# Side-chain replacements in a minibinder against a cyanophage baseplate protein

The surface covered by the binder comprised an exposed strand edge, an adjoining hydrophobic patch and a polar rim on the cyanophage baseplate Pam3 plug gp18 domain-containing protein. All structures and binding effects described here were predicted by computation, and none is an experimental observation.

Target sequence: MNVFKIPLANRAQTFPIVLSNVEYRFRIVWRDPQGWVLDILDSLNNPILCGMPLIPGVNLLRQFDYLGIGGGLVVLTDGAALIYPTYDGLGKESLMYYVTE

Starting sequence of the 80-residue minibinder: DIEDKIEDVIEKLIALFEESEDGTVFHETILPKSKLSPSEVAKKIISLIKKRIKGAVIIAVAVGEEDEDTYKYSIMFKVN

Structure prediction before any mutation:
Amino acid sequence: MNVFKIPLANRAQTFPIVLSNVEYRFRIVWRDPQGWVLDILDSLNNPILCGMPLIPGVNLLRQFDYLGIGGGLVVLTDGAALIYPTYDGLGKESLMYYVTE
Amino acid sequence: DIEDKIEDVIEKLIALFEESEDGTVFHETILPKSKLSPSEVAKKIISLIKKRIKGAVIIAVAVGEEDEDTYKYSIMFKVN
């Protein structure tokens, strides 16, 4: 099992990321009332999977294996599964991990 | 001179691989903004890993802004 910490800032952000040899763009934006929301785009900014709230403790990709991203995305706050990220806590207390086997 | 800095990163990654027990390497580095986009820098790093470290498989490479003048690259690869 490989666990990769995705470096996040506590602001709206879009950045390139390579996951299992495929280039994506992650867009993360704070949206009421969900909180922080992830969009996954391809390298040309076309949407792949958008509108995923950062729900702690679950694999955000659990029903999307067909997308071929090669792993799961998990958010934990202080290493725990119960606390949603606050605005200021993203990239600090609340961390996102890409997990592969 | 971004090319020289990329080579320094590759030398560091090779050293980390040689020190690793299970062949898994994680490293973060900060590189200046240049004429190359951060995607182009990441692709060069990936290409050099595959060329210089036999059997390397890229797990992830992420790019974030560190400040107005630099990007942060987080790199993970594995050799089986």

The binder's second strand paired with the target through backbone hydrogen bonds from Ile59, Val61 and Val63 to target Ser20, Val18 and Pro16, respectively. Binder Phe26, Ala60, Ala62, Ser74 and Met76 gathered around target Phe4, while the binder's second helix faced target Val18, Asn21 and Glu23. Each mutant was made from and compared with the incumbent, the best design up to that point, and a replacement was carried forward only if it improved predicted binding.

## The paired strand and its neighbouring helix

The I59L mutant was predicted to bind the target less avidly than the starting design. Leucine preserved the backbone bond to target Ser20 and the contact with Asn2, but no longer rested against Tyr98. Elsewhere, binder Ile58 gained a backbone bond to target Asn21 and binder Glu65 a salt bridge to target Arg11, while the backbone bond to target Pro16 disappeared. Isoleucine, which branches close to the backbone, may have suited this strand position better.

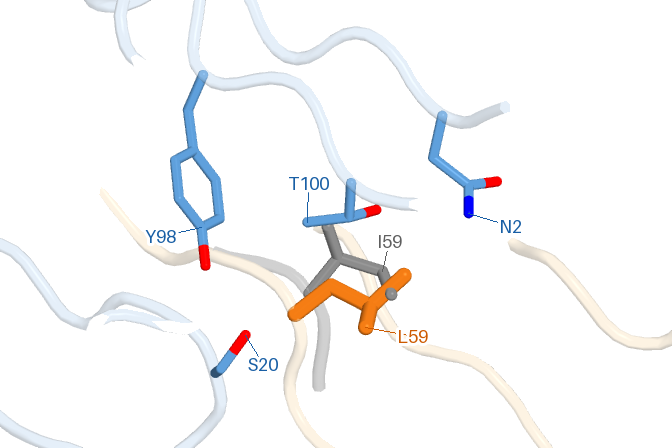
I59L beside target Asn2, Ser20, Tyr98 and Thr100, with the old side chain gray, the new one orange and target residues blue. In every panel, a dashed line is a polar contact in that particular model; some don't hold up in repeat predictions, and the text doesn't count them.

Against the target, S39V made for a worse predicted binder. In the second helix, serine had formed a hydrogen bond to target Glu23, whereas valine, having no hydroxyl, leaned on target Pro16 instead. The nonpolar contact apparently did not repay the lost bond.

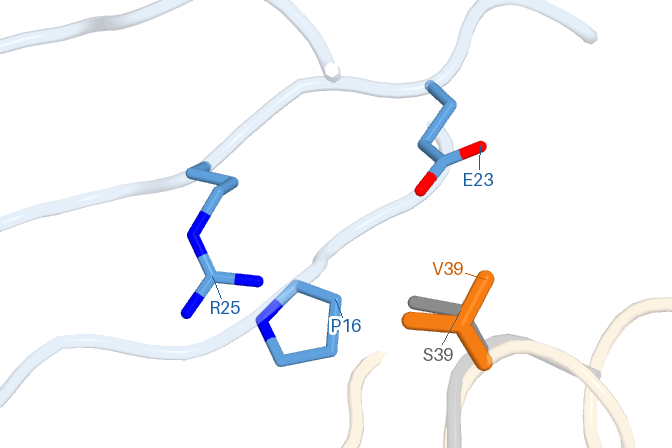
S39V with target Pro16, Glu23 and Arg25.

G64N was computed to be a gain for binding, and the mutant became the incumbent. Glycine at this second-strand position had made no persistent contact, but asparagine formed a hydrogen bond to the backbone of target Pro7, in a loop. This polar anchor probably outweighed the accompanying loss of packing between binder Ala62 and the same proline.

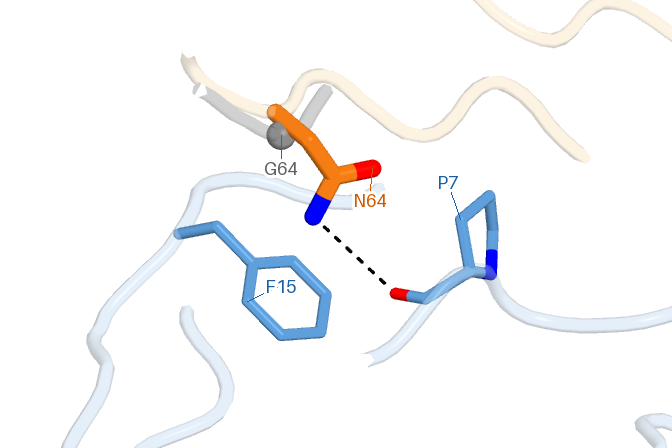
G64N with target Pro7 and Phe15.

## The helix and the polar rim

The modelled grip on the target tightened with K43R, which was carried forward alongside G64N. Both lysine and arginine reached from the second helix to form a salt bridge with target Glu23, so the contacts alone did not explain the gain. Arginine's broad guanidinium group may have met the carboxylate with better geometry.

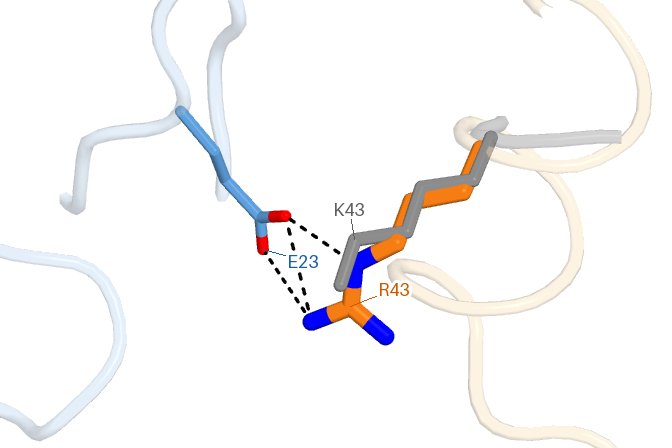
K43R with target Glu23.

The K50R mutant was expected to bind less avidly than the incumbent. Further along the same helix, either side chain made a hydrogen bond to target Asn21, and binder Ser74 gained a contact with target Pro7 in the mutant. Nothing in these contacts accounted for the decline, and lysine was retained.

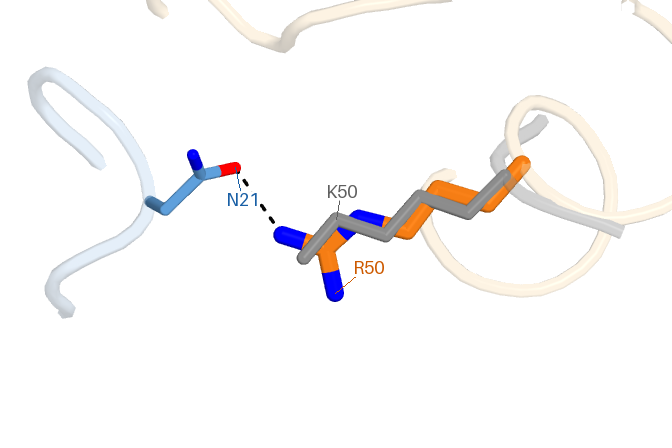
K50R with target Asn21.

## The middle of the sheet

V63H made for an essentially unchanged binder in the prediction and was not adopted. Histidine still lay against target Pro16 but lacked valine's backbone bond to it. The helix lost contacts with target Glu23 and Val18, while binder Phe26 and Glu28 engaged target Lys5, by packing and a salt bridge respectively, and binder Ala60 reached target Tyr98. These gains and losses may have roughly cancelled.

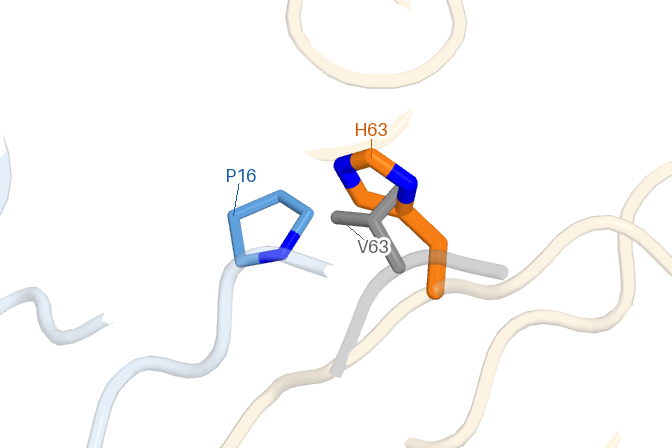
V63H with target Pro16.

As modelled, V61L was of little consequence for binding, and valine stayed. Leucine maintained both the backbone bond and the packing with target Val18. Binder Ile58 gained hydrogen bonding to target Asn21 as binder Ile59 parted from target Tyr98, suggesting that the larger side chain was accommodated without net benefit.

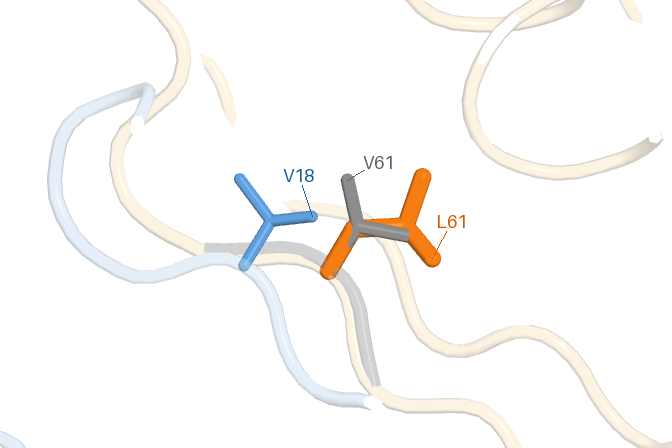
V61L with target Val18.

The predicted grip of the A62I mutant loosened greatly. Alanine's methyl group had fitted against target Phe4 and Ile17, whereas with isoleucine the binder could not be placed reliably on the target. Crowding between the sheet and the hydrophobic patch was a plausible cause, though there was no dependable structure to confirm it.

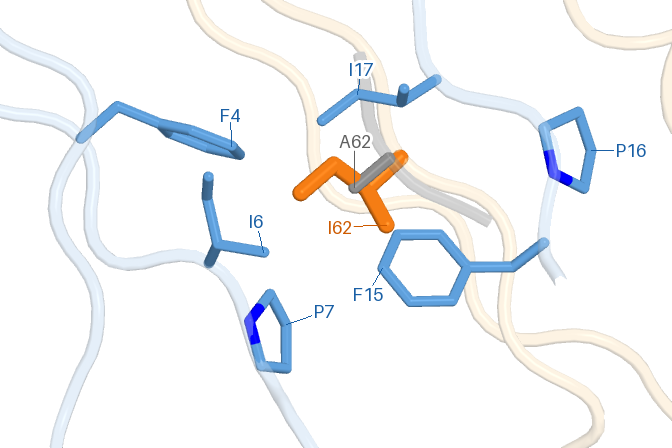
A62I among target Phe4, Ile6, Pro7, Phe15, Pro16 and Ile17.

The V63T mutant was predicted to bind less avidly than the incumbent. Threonine kept the backbone pairing with target Pro16 but exchanged valine's packing for a hydrogen bond to that residue's backbone. New contacts from binder Ala62 to target Pro7, and from binder Asn64 to target Gln13 and Phe15, did not compensate. Because threonine and valine are close in shape, the result suggested that packing against the proline mattered more than an added polar bond.

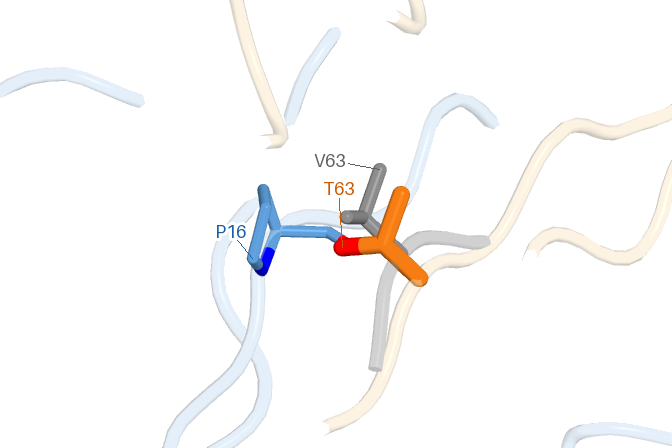
V63T with target Pro16.

## The sheet face over the hydrophobic patch

K72L yielded a binder of about the same computed strength and was set aside. Leucine in the third strand lay against target Pro7 as lysine had, presumably because either side chain could supply a hydrocarbon surface. Binder Ala62 also reached that proline and binder Asn64 engaged target Gln13 and Phe15, while binder Ile59 lost contact with target Tyr98.

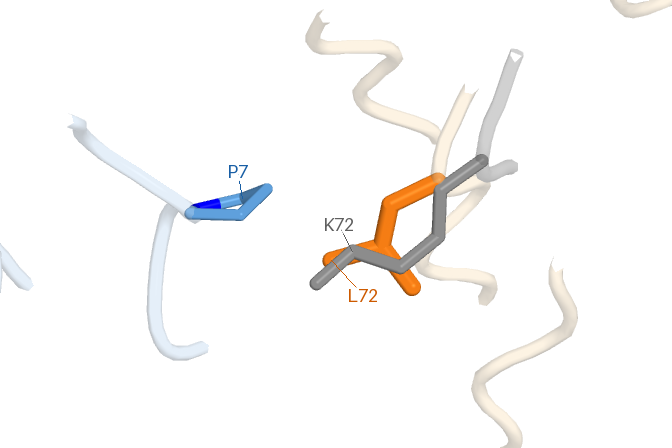
K72L with target Pro7.

By the prediction, A62V was a loss for binding. Valine retained alanine's contacts with target Phe4 and Ile17 and added Pro7 and Phe15, although binder Lys72 lost its own contact with that proline. Taken with A62I, this implied a tight space in which the penalty grew with side-chain size, even when more target residues were touched.

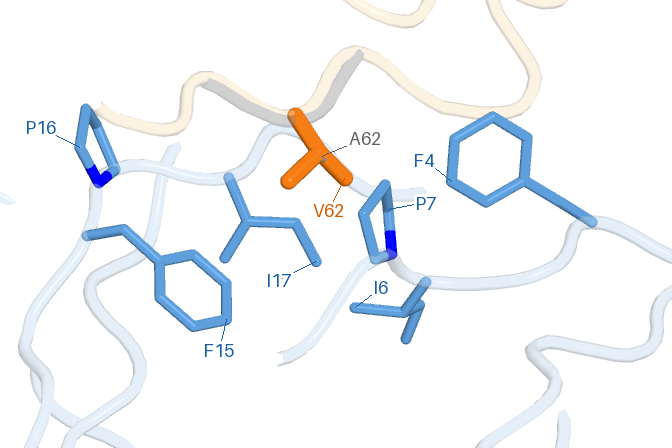
A62V among target Phe4, Ile6, Pro7, Phe15, Pro16 and Ile17.

The modelled grip of the S74A mutant neither tightened nor loosened appreciably, so serine remained in the third strand. Alanine preserved the contact with target Phe4 and added Pro7, while binder Ala60, Ala62 and Asn64 gained contacts with target Tyr98, Pro7 and Gln13, respectively. The hydroxyl appeared dispensable, but the extra contacts brought no evident advantage.

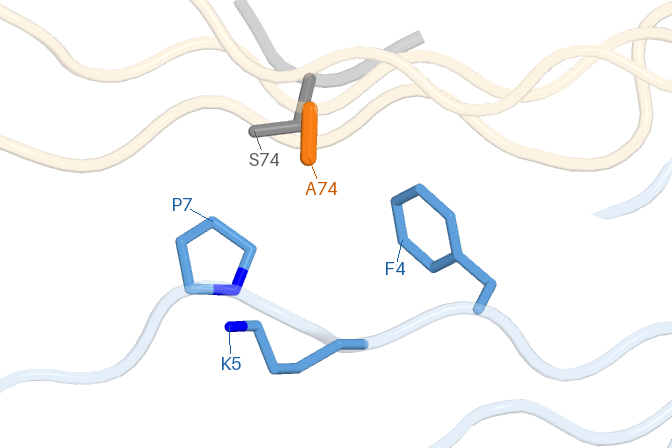
S74A with target Phe4, Lys5 and Pro7.

The M76Y mutant was expected to bind far less avidly than the incumbent. Methionine in the third strand had covered target Val3 and Phe4. Tyrosine met Asn2 and Phe4 instead, and binder Lys72 came away from target Pro7. A rigid aromatic ring was probably less able than the flexible methionine to follow this surface.

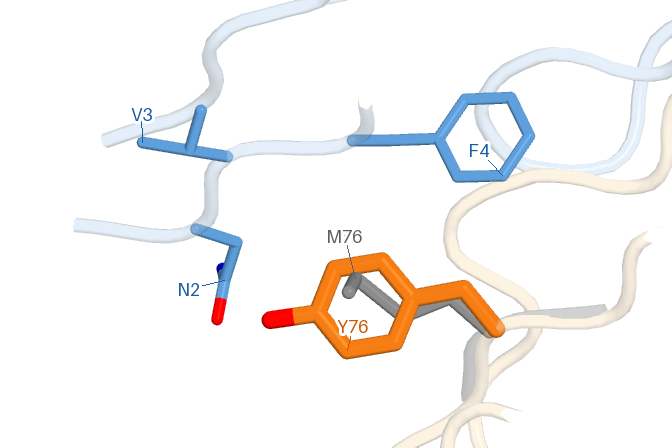
M76Y with target Asn2, Val3 and Phe4.

I59Y made for a much worse predicted binder. Isoleucine had nestled against target Asn2 and Tyr98 while its backbone paired with Ser20, but the tyrosine mutant gave no trustworthy arrangement of the complex. Together with the milder loss for leucine, this suggested that the site favoured isoleucine's particular shape and had little room for a ring.

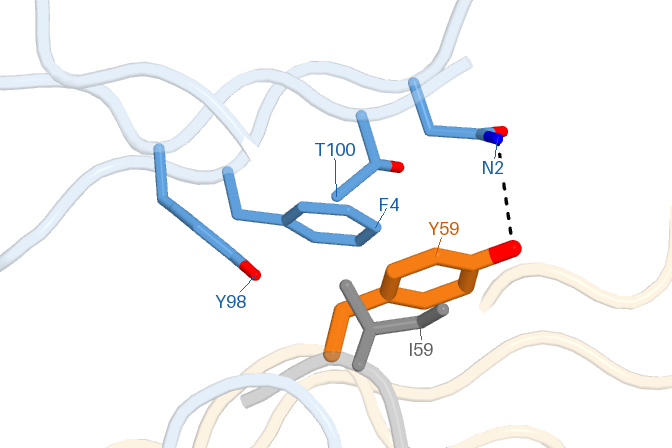
I59Y with target Asn2, Phe4, Tyr98 and Thr100.

## The contact face of the helix

I46Y was computed to be a large loss for binding. Tyrosine kept isoleucine's contact with target Val18 and added packing and a hydrogen bond with target Asn21, but the binder shifted. Binder Ile59 left target Asn2 and Tyr98, and binder Phe26 left target Phe4, while binder Ile58 and Ser74 picked up target Phe4 and Pro7, respectively. Accommodating the ring on the helix seemed to have disturbed packing across the sheet.

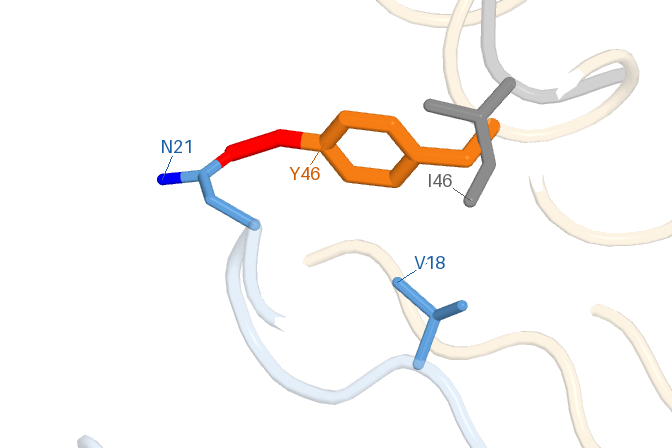
I46Y with target Val18 and Asn21.

The predicted grip on the target loosened with R43T. Where arginine had formed a salt bridge, the short, uncharged threonine only grazed target Glu23. The order of arginine over lysine, and its advantage over threonine, was consistent with a preference for a long, positively charged side chain able to engage the carboxylate fully.

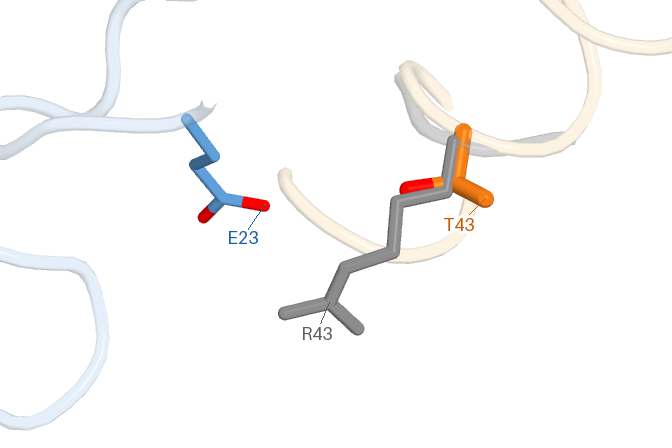
R43T with target Glu23.

## Along the strand edge

The A60S mutant was predicted to bind much less avidly than the incumbent. Alanine in the second strand had sat against target Phe4, and with serine no binding mode could be assigned with confidence. The structural cause was therefore uncertain, although burying a hydroxyl without a hydrogen-bond partner would be costly in such nonpolar surroundings.

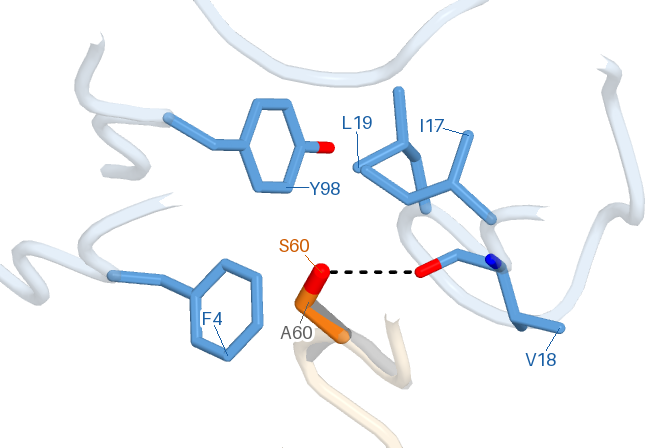
A60S among target Phe4, Ile17, Val18, Leu19 and Tyr98.

Against the target, V63M made for a better predicted binder, which became the incumbent. Methionine preserved valine's backbone bond and packing with target Pro16 and extended to target Ile17. Its flexible, nonpolar chain probably helped by adding contact while keeping both the strand pairing lost with histidine and the packing lost with threonine.

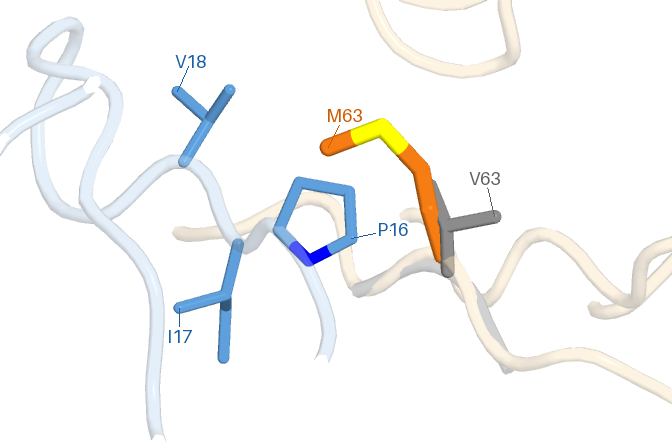
V63M with target Pro16, Ile17 and Val18.

As modelled, N64S was a loss for binding, and asparagine was kept. In the incumbent, asparagine both rested on target Pro7 and bonded to its backbone, whereas serine found no lasting partner. Binder Met63 also lost its backbone bond to target Pro16, and binder Lys72 its contact with target Pro7. Serine, like the original glycine, apparently lacked the reach to secure this end of the strand.

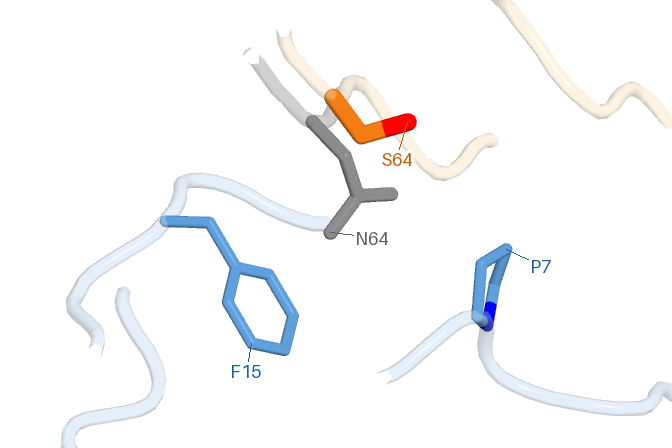
N64S with target Pro7 and Phe15.

## The interface as a whole

The best design combined K43R, V63M and G64N. It was predicted to bind far better than the starting design, and its interface was modelled with confidence.

Final sequence: DIEDKIEDVIEKLIALFEESEDGTVFHETILPKSKLSPSEVARKIISLIKKRIKGAVIIAVAMNEEDEDTYKYSIMFKVN

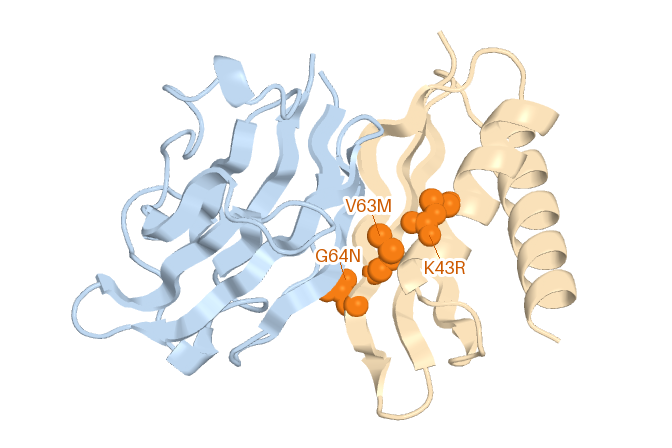
The whole final complex, with the target pale blue, the binder pale orange and the side chains that differ from the start as orange spheres.

The predictions favoured a binder strand paired through positions 59, 61 and 63 with target Ser20, Val18 and Pro16. Among the side chains tried, they preferred isoleucine at 59, accepted valine or leucine at 61, and rewarded methionine at 63 and asparagine at 64, the latter reaching the backbone of target Pro7. Over target Phe4, they favoured alanine at binder positions 60 and 62 and a flexible methionine at 76, while 72 tolerated leucine and 74 alanine. On the helix, the preferred arrangement set Ser39 and Arg43 against target Glu23, Ile46 against target Val18, and Lys50, in preference to arginine, against target Asn21.

The replacements most to be avoided, by these predictions, were tyrosine at binder positions 46, 59 and 76, added bulk at 62 and a hydroxyl at 60. Smaller penalties attended threonine at 63 and side chains that gave up the polar contacts at 39, 43 or 64. Overall, the modelled target favoured small nonpolar residues at the centre of the paired strand, with longer side chains placed where they could reach a partner and leave that close fit intact.